# An antibody Fv against a putative PemK, change by change

Our starting design is an antibody Fv, and it sits with both domains against a putative PemK from Actinomycetes. Every structure and binding outcome here comes from computer prediction, not from an experiment.

Target: MIRGAVYRVDLGEARRGHEQRSRRYGLVLSPTDMAWSVATIVPTSTRAQPAVFRPEIELGGVPTRFLVDQLRSIDVRFLHGEPAYFLHREEFEEVEVAVSRYLGL

Starting design: VH: EVKLVESGGGLVQPGGSLKLSCAASGITFSNYRMSWVRQTPEKRLEWVAYIRGSSDKKYYPDTVKGRFTISRDNAKNSLYLQMSSLRSEDTAMYYCARDIQTPDGGQGMDVWGAGTTVTVSS VL: DIQMTQSPSSLSASLGGKVTITCKASQDIYKAVAWYQHKPGKGPRLLIQYISRLAPDIPSRFTGSGSGRDYSFSISNLEPEDIAIYYCLQYKYGYTFGGGTQLEIK

The predicted pose of the binder on its target:
């Protein structure tokens, strides 16, 4: 999994029906050079409520919130396919700053 | 038919300023990130700025940071590059380009104008 | 800062022939590479994204491949219209173009 790339996440889980399944993406934050079964991701949403820790970045022209408050580790088998998107350097830095602030680092 | 037309190039002295414009047609302009790219006399391509579609978030390489400002007017389908403190190494053909991402890992600039020339010389 | 070393800087080939241009990145770019064609008086034209995916309306005689730091671009069945400067672009770490390759057909 490539740090700074956005992958499709297929978790198809039933969570009381509150989330859309067809547009689930995750930005990988874990190191690229690690051969681990787990990746750390920031999930995305086009419908989540805005917050200072949820940077909004366009993915394929669609405004998308990066849910830093839902940062999680996930089995890499749930990250499907080749990278869907790459964030521009400054866009990725925006998410990194939000993660650092949210975690108090 | 998508078209991008640059204007505002010319001859300027070192330390001077110049504002480039790009008129877009045939697209929903606000949906797209836009970039400026220049070609130097040595035929090197250098990316110089981008701006998000619905926001004014902007990015520059270190070579122009603090001297160049990208902006857009979505109501006029127009992109701008304000250049200040110009140097001889800023001499180039400047292109306006539509920046795209595709959901299969594709990225880059898929539509370009024909360019406008900036010459920085005494 | 990513460097893209493109070679050769110029080359000449016969009509109907095949040419190959290479780009070497200063670090792994994970297939995040595009290829452009640039003719005088026009803006660059996108040919290929993500190593091998043809842009719309680009003929299949344009191909791309590679991995890691090493990427290749080929044109088969060369036509007079292929005379141009060709550039690679990495887009994993911001945007960096290769130095360009002038193609002549003789």
């Amino acid at each position: 999994m490539i740090r700074g790339a956005v992958y499709r996440v297929d978790l198809g889980e039933a969570r009381r029906g509150h989330e859309q399944r067809s547009r689930r993406y995750g930005l990988v934050l874990s190191p690229t050079d690690m051969a681990w079964s787990v990746a750390t991701i920031v999930p995305t949403s086009t419908r989540a409520q805005p917050a200072v820790f949820r940077p909004e970045i366009e993915l394929g022209g669609v405004p998308t919130r990066f849910l830093v408050d839902q940062l999680r580790s996930i089995d890499v088998r749930f990250l499907h396919g080749e990278p869907a998107y790459f964030l521009h350097r400054e866009e990725f830095e925006e998410v990194e700053v939000a993660v650092s602030r949210y975690l108090g680092l | 038919e998508v078209k991008l037309v640059e204007s505002g190039g010319g001859l300027v002295q070192p330390g001077g300023s110049l504002k480039l414009s790009c008129a877009a047609s045939g697209i929903t302009f606000s949906n797209y990130r836009m970039s400026w790219v220049r070609q130097t006399p040595e035929k090197r391509l250098e990316w110089v700025a981008y701006i998000r579609g619905s926001s004014d978030k902007k990015y520059y390489p270190d070579t122009v940071k603090g001297r160049f400002t990208i902006s857009r007017d979505n109501a006029k389908n127009s992109l701008y590059l304000q250049m200040s403190s110009l140097r001889s190494e800023d001499t180039a053909m400047y292109y306006c380009a539509r920046d795209i991402q595709t959901p299969d890992g594709g990225q880059g600039m898929d539509v370009w104008g024909a360019g406008t020339t900036v010459t920085v010389s005494s | 800062d990513i460097q893209m070393t493109q070679s050769p800087s110029s080359l000449s080939a016969s009509l109907g022939g095949k040419v190959t241009i290479t780009c070497k990145a200063s670090q792994d770019i994970y297939k995040a590479v595009a290829w452009y064609q640039h003719k005088p008086g026009k803006g660059p034209r996108l040919l290929i994204q993500y190593i091998s995916r043809l842009a719309p309306d680009i003929p299949s005689r344009f191909t791309g491949s590679g991995s890691g730091r090493d990427y290749s671009f080929s044109i088969s069945n060369l036509e007079p219209e292929d005379i141009a400067i060709y550039y690679c672009l990495q887009y994993k770490y911001g945007y960096t173009f290769g130095g360009g390759t002038q193609l002549e057909i003789k």

Numbering runs sequentially along each chain, not by an antibody convention. Binder residues are marked VH or VL, and unmarked residues belong to the target.

The target presents a loop from Glu82 to His88, then an acidic helix. VH CDR-H3 runs along that loop, while VL side chains gather around Phe86 and Ile2. VH CDR-H2 reaches the strand carrying Glu56 and Glu58, and VH Arg33 and Arg52 form salt bridges to the helix. We compare each mutant with the parent sequence, meaning the best design so far.

## 1. VH G53S + VL K92Y

VH Gly53, in CDR-H2, grazes Glu58. VL Lys92, in CDR-L3, packs against Ile2 and Phe86 and hydrogen-bonds to the Arg3 backbone. When we examine the pair, predicted binding is enhanced, and both changes enter the parent sequence.

VH Ser53 hydrogen-bonds to Glu58 through backbone and side chain, and VL Tyr92 keeps the lysine's contacts. VL Asp1 and Tyr93 pick up Arg89, while VH Arg52 loses its salt bridge to Glu91. A ring plausibly suits the hydrophobic patch, but this mutant cannot separate the two changes.

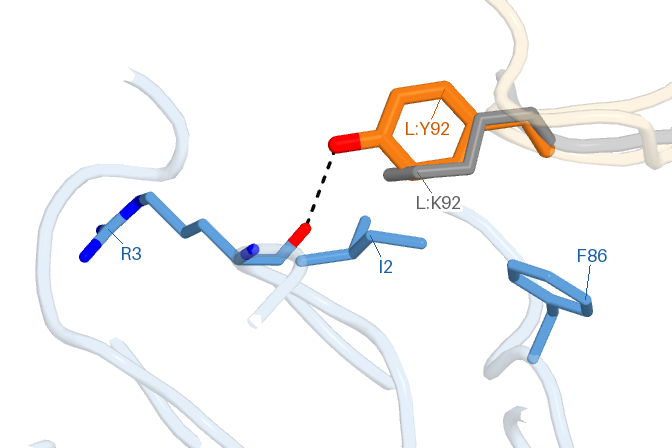
VL K92Y beside Ile2, Arg3 and Phe86, with the old side chain gray, the new one orange and target residues blue. Here and below, any dashes link polar atoms that lie close in one sampled model; the text counts only contacts that most of the models share.

## 2. VH P103L + D104R

In CDR-H3, the VH Pro103 backbone hydrogen-bonds to Arg8, and VH Asp104 brushes Arg8, Pro83 and Ala84. These changes probably leave the Fv binding about as tightly, so the parent stays.

The leucine packs on Ala84 and Tyr85, and the arginine makes a backbone bond with Ala84. Losing the Arg8 bond, and the bonds from VL Lys31 and Tyr50 to Glu82, may offset those gains.

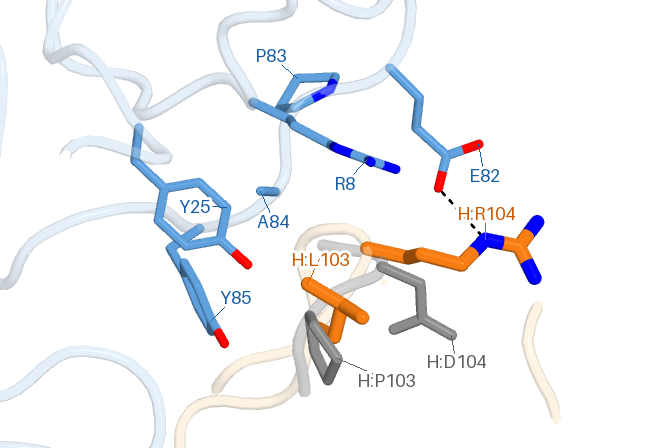
VH P103L + D104R near Arg8, Ala84 and Tyr85.

## 3. VH D104R

Now we reverse the charge of the loosely touching VH Asp104 alone. The interface is likely about equal to the parent's, and we leave the change behind.

The arginine only skims Pro83 and Ala84. VH Pro103 loses its bond to Arg8 and VL Lys31 its salt bridge to Glu82, so neither seems essential.

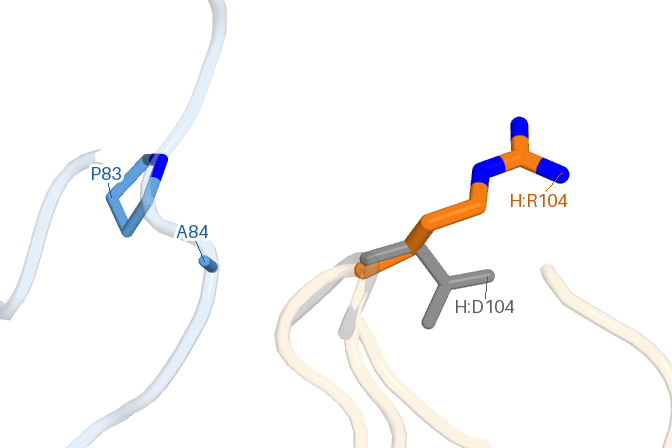
VH D104R beside Pro83 and Ala84.

## 4. VL Y30S

VL Tyr30, in CDR-L1, lies against Ile2 and Thr32. With serine in place, the target is predicted to be engaged worse than by the parent, so tyrosine stays.

Serine still reaches Ile2 but loses Thr32. Presumably it takes a larger side chain to span both.

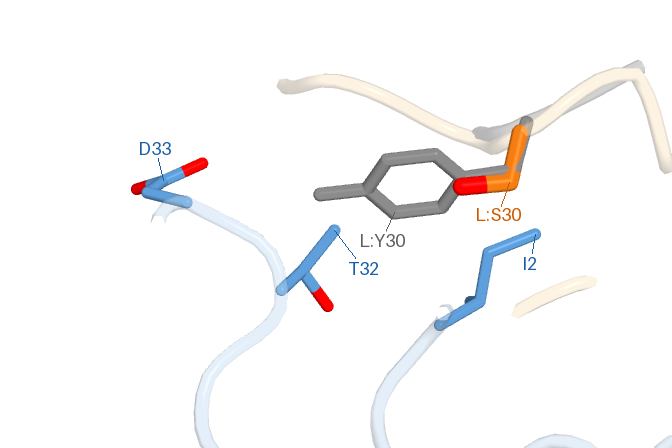
VL Y30S with Ile2, Thr32 and Asp33.

## 5. VH D56N

VH Asp56, in CDR-H2, sits close to the similarly charged Glu56. Here we examine its neutral counterpart. Predicted binding is essentially unaffected, and the parent stands.

Asparagine makes no lasting target contact, and VH Arg52 regains its salt bridge to Glu91. The repulsion was perhaps mild, since water can screen exposed charges.

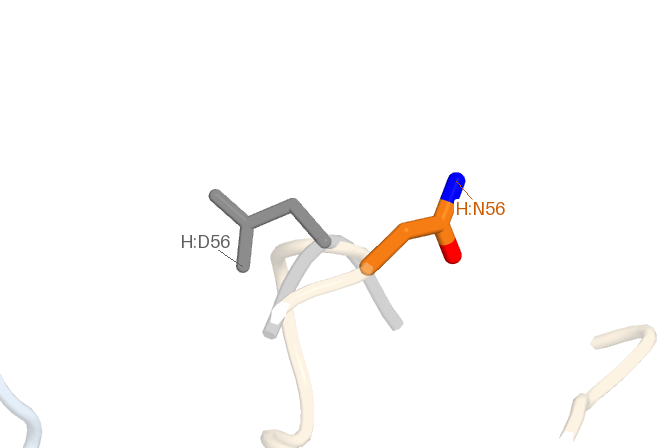
VH D56N, with no target residue close enough to draw.

## 6. VH R33I + D104S

VH Arg33, in CDR-H1, forms a salt bridge with Glu91, while VH Asp104 lightly touches Arg8, Pro83 and Ala84. The mutant probably binds just about as tightly, and we carry neither change forward.

Isoleucine packs against Glu58, and serine remains marginal. The salt bridge looks replaceable, at least in this combination.

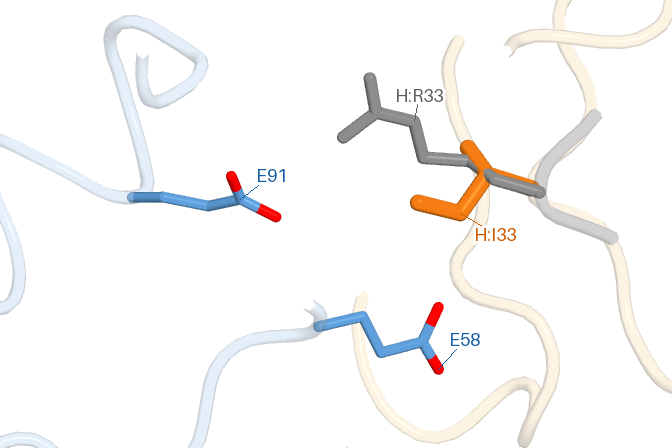
VH R33I with Glu58 and Glu91.

## 7. VL G94L

VL Gly94, in CDR-L3, makes only glancing contact with His88 and Arg89. With leucine, the interface is likely far worse than the parent's, and we keep glycine.

Leucine packs on Arg89 and VH Arg33 gains a hydrogen bond to His88, but VH Trp47 leaves His88 and VL Asp1 loses its salt bridge to Arg89. Glycine may provide room, or a backbone shape, that leucine cannot.

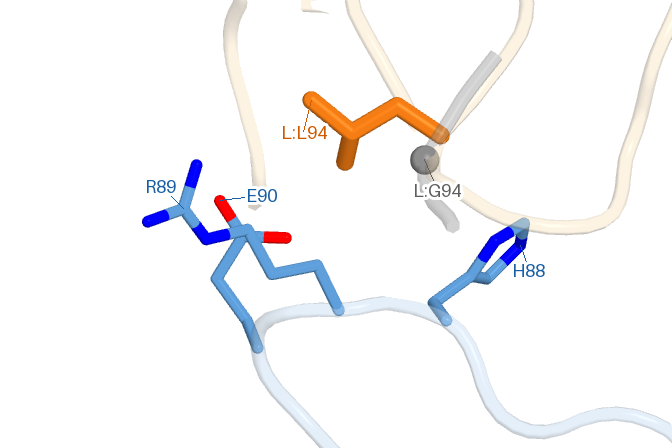
VL G94L beside His88, Arg89 and Glu90.

## 8. VH R52N

In the parent, VH Arg52 of CDR-H2 rests against Glu58. With asparagine in place, the target is predicted to be engaged better, and this mutant becomes the parent sequence.

Asparagine also packs on Glu58, and VH Arg33 loses its salt bridge to Glu91. These contacts do not explain the gain, though a shorter side chain may fit more easily.

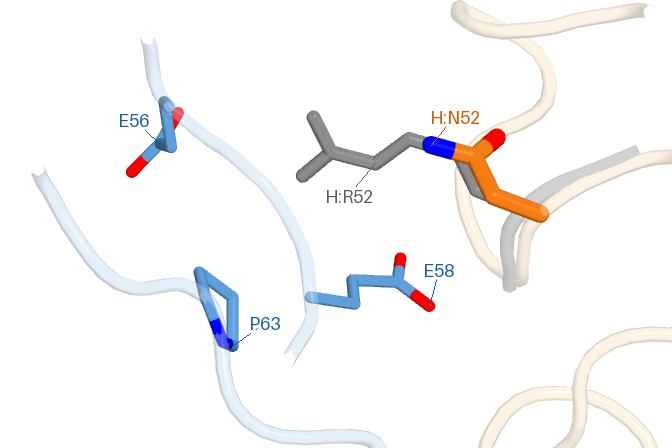
VH R52N with Glu56, Glu58 and Pro63.

## 9. VH N52K + G105I

VH Asn52 packs on Glu58, and VH Gly105, in CDR-H3, makes backbone bonds with Pro83 and Ala84. When both are replaced, predicted binding is greatly diminished, and the parent stays.

Lysine keeps Glu58 and bonds to the Glu56 backbone. Isoleucine packs along Pro83 to Phe86 but retains only the Ala84 backbone bond. Hydrogen bonds and a salt bridge appear elsewhere, while VH Tyr59 leaves His88. Branched bulk may strain the close backbone pairing, but either change could be responsible.

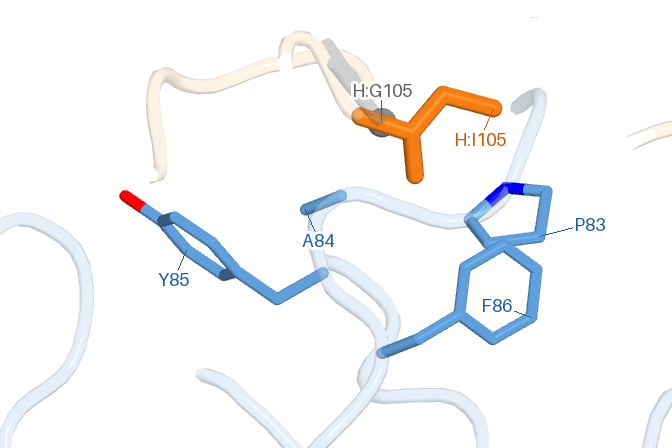
VH G105I along Pro83, Ala84, Tyr85 and Phe86.

## 10. VH Y59K

VH Tyr59, in CDR-H2, covers His88, Glu90 and Glu91. Lysine probably leaves the Fv binding less tightly, so we keep tyrosine.

Lysine forms a salt bridge with Glu90 but gives up the other two residues, and VH Asp56 ends up near Glu56. Even on this acidic helix, a broad ring seems worth more than a charge pair.

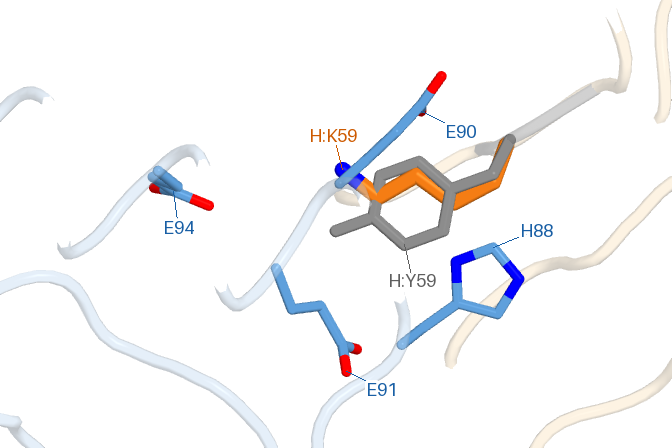
VH Y59K with His88, Glu90, Glu91 and Glu94.

## 11. VH S53G

This change restores glycine at VH Ser53, whose backbone and hydroxyl both bond to Glu58. The interface is likely on a par with the parent's, and serine stays.

Glycine keeps the backbone bond, and VH Ser54 steps in to bond with Glu58. That suggests VL K92Y drove the first mutant's gain, although the background now differs.

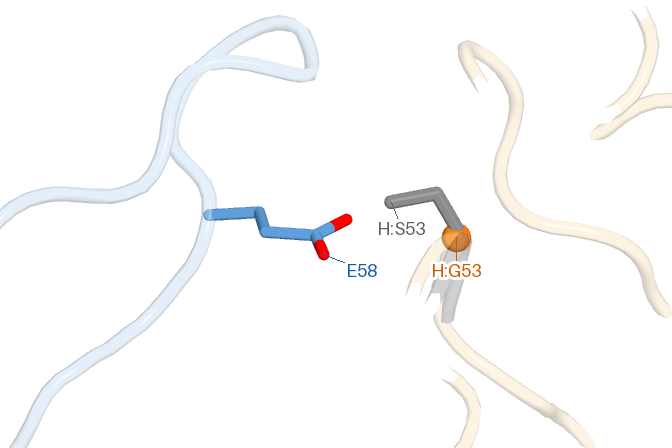
VH S53G beside Glu58.

## 12. VH P103L

VH Pro103 packs on Tyr85 and bonds to Arg8 through its backbone. With leucine in place, the target is predicted to be engaged about as well, so the parent is unchanged.

Leucine packs on Ala84 and Tyr85 without the Arg8 bond. VH Asp104 gains a backbone bond with Ala84 and VH Gln101 reaches Leu59, while VH Asn52 leaves Glu58. It looks like an even trade.

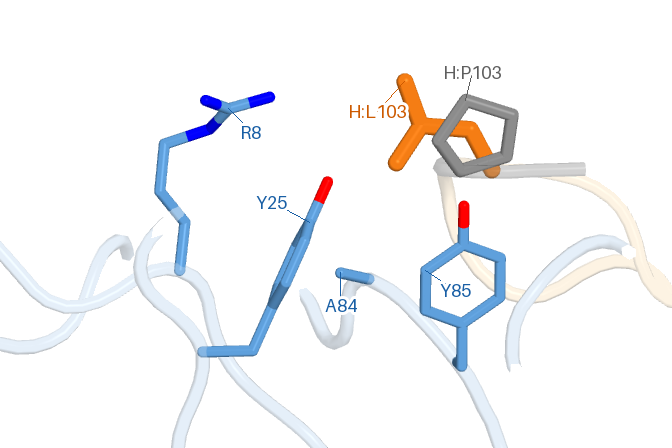
VH P103L near Arg8, Ala84 and Tyr85.

## 13. VH Q107L

VH Gln107, in CDR-H3, just brushes Phe86. Here we examine leucine. Predicted binding is enhanced, and the change joins the parent sequence.

Leucine packs against both Phe86 and His88. VH Asp99 gains a hydrogen bond to His88, VH Lys57 bonds to the Glu56 backbone, and VH Gln101 reaches Leu59. Some contacts lapse, including VH Trp47 on His88 and the VH Gly105 bond with Pro83. A nonpolar side chain plausibly suits these two rings better than an amide does.

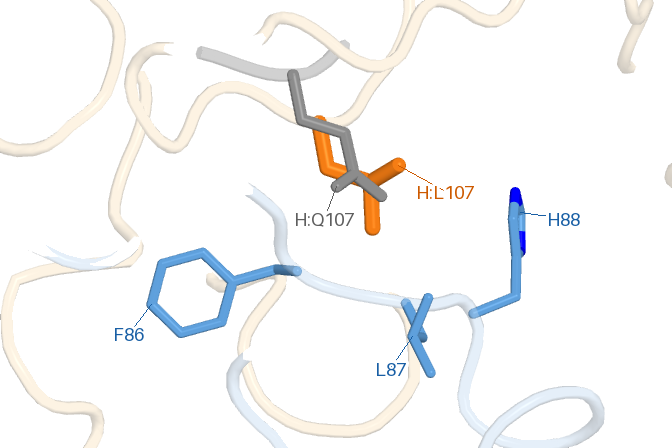
VH Q107L with Phe86, Leu87 and His88.

## 14. VH Y59R + L107Y

VH Tyr59 covers His88, Glu90 and Glu91, and VH Leu107 contacts Phe86 and His88. This pair probably leaves the Fv binding much less tightly, and we take neither change.

Arginine touches only Glu90, echoing the lysine tried there. The new tyrosine adds Tyr85 and a bond to the Phe86 backbone, but VH Asp99 loses His88, and VH Gln101 loses Leu59 and Gly60. Lost coverage and crowding could both contribute.

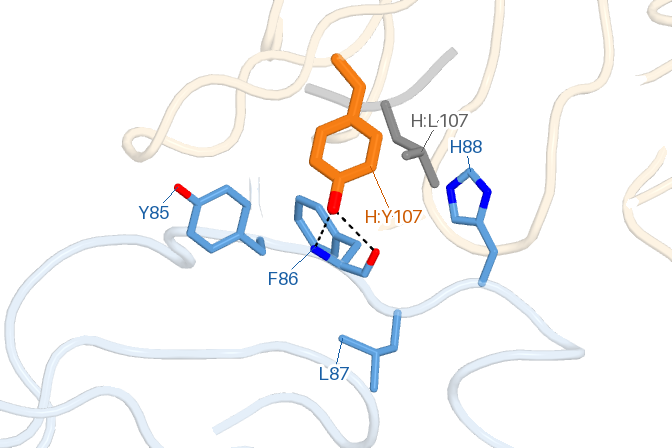
VH L107Y with Tyr85, Phe86, Leu87 and His88.

## 15. VL Y50H

VL Tyr50, in CDR-L2, hydrogen-bonds to Glu82 and packs on it and on Phe86. With histidine, the interface is likely about equal to the parent's, and tyrosine stays.

Histidine hardly reaches Phe86, and VH Gln101 slips off Leu59. The tyrosine's contacts apparently contribute little.

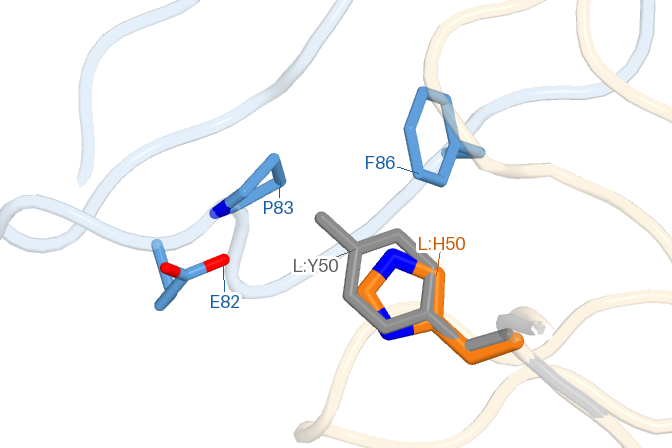
VL Y50H with Glu82, Pro83 and Phe86.

## 16. VH T102L + P103W

In CDR-H3, VH Thr102 skims Ala84 and Tyr85, while VH Pro103 bonds to Arg8 and packs on Tyr85. With both changes in place, the target is predicted to be engaged worse, and the parent stands.

Leucine remains peripheral. Tryptophan packs on Arg8 and Tyr85 without the backbone bond, and VL Tyr50 stops packing on Glu82. VH P103L lost that bond at no predicted cost, so the pair's added bulk is a likelier cause.

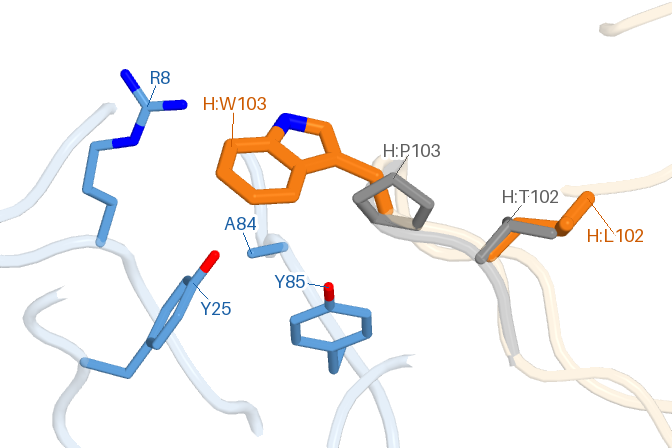
VH T102L + P103W near Arg8, Ala84 and Tyr85.

## 17. VL Y30F

Here we remove only the hydroxyl of VL Tyr30, which lies against Ile2 and Thr32. Predicted binding is essentially unaffected, and we keep the parent.

Phenylalanine holds both contacts. Taken with the serine mutant, this suggests that the ring does the work.

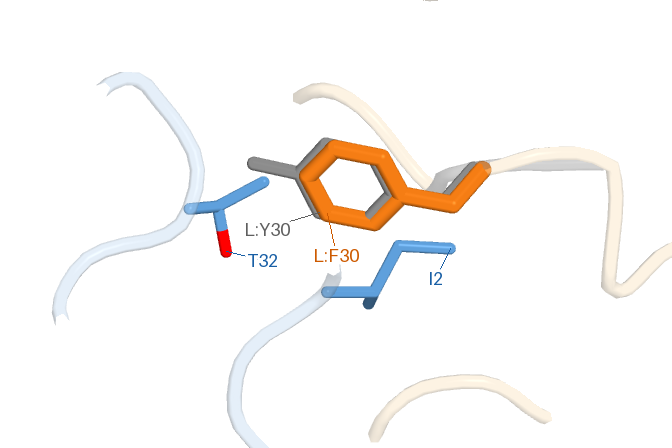
VL Y30F against Ile2 and Thr32.

## 18. VL Y50E + G94R

VL Tyr50 contacts Glu82 and Phe86, and VL Gly94 grazes Arg89. These changes probably leave the Fv binding far less tightly, and the parent stays.

The prediction finds no reliable binding arrangement, so we cannot read new contacts. Each change could put a like charge beside the target, at Glu82 and Arg89 respectively, and leucine has already fared badly in place of this glycine. We cannot apportion the effect.

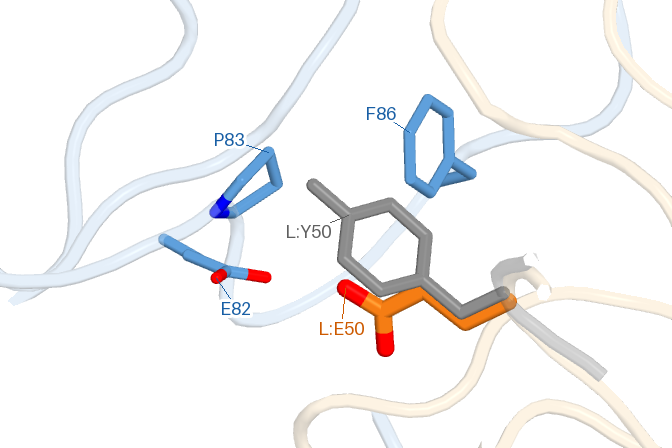
VL Y50E with Glu82, Pro83 and Phe86.

## What this target wants

The best design carries VH R52N + G53S + Q107L and VL K92Y. It is predicted to bind far better than the start, and its modelled interface is confident.

Final design: VH: EVKLVESGGGLVQPGGSLKLSCAASGITFSNYRMSWVRQTPEKRLEWVAYINSSSDKKYYPDTVKGRFTISRDNAKNSLYLQMSSLRSEDTAMYYCARDIQTPDGGLGMDVWGAGTTVTVSS VL: DIQMTQSPSSLSASLGGKVTITCKASQDIYKAVAWYQHKPGKGPRLLIQYISRLAPDIPSRFTGSGSGRDYSFSISNLEPEDIAIYYCLQYYYGYTFGGGTQLEIK

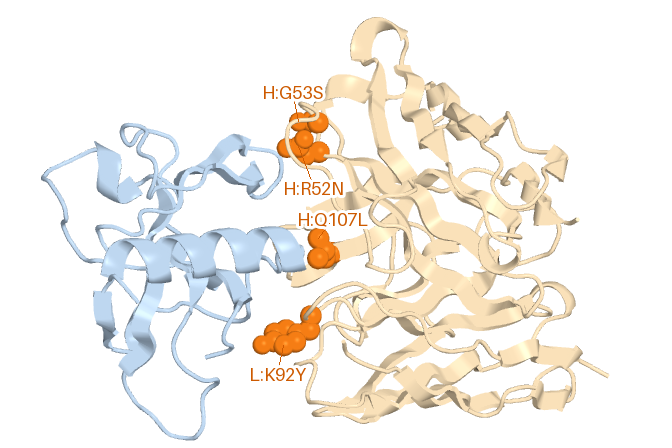
The final complex, with the target pale blue, the binder pale orange and side chains that differ from the start as orange spheres.

The predictions favor nonpolar and aromatic packing around Phe86 and His88. VH Leu107 touches both, VL Ala32, Tyr91 and Tyr92 surround Phe86, and VH Tyr50, VH Tyr59 and VL Tyr95 meet His88. They also favor a ring at VL 30 to span Ile2 and Thr32, and asparagine over arginine at VH 52. VH Gln101 and Gly105 hold the target's backbone with hydrogen bonds, and the Glu58 side chain finds a partner in VH Ser53 or Ser54.

There is some latitude at VH 53, 56 and 104, and room for leucine at VH 103 or histidine at VL 50. The predictions argue against enlarging VL Gly94, shrinking VL Tyr30 to serine, or trading VH Tyr59 for a positive charge. Added bulk at VH 102 and 103, 105 or 107 also warrants caution, though that evidence comes only from paired changes. Acidic as this surface is, no mutant that adds a positive side chain improves predicted binding.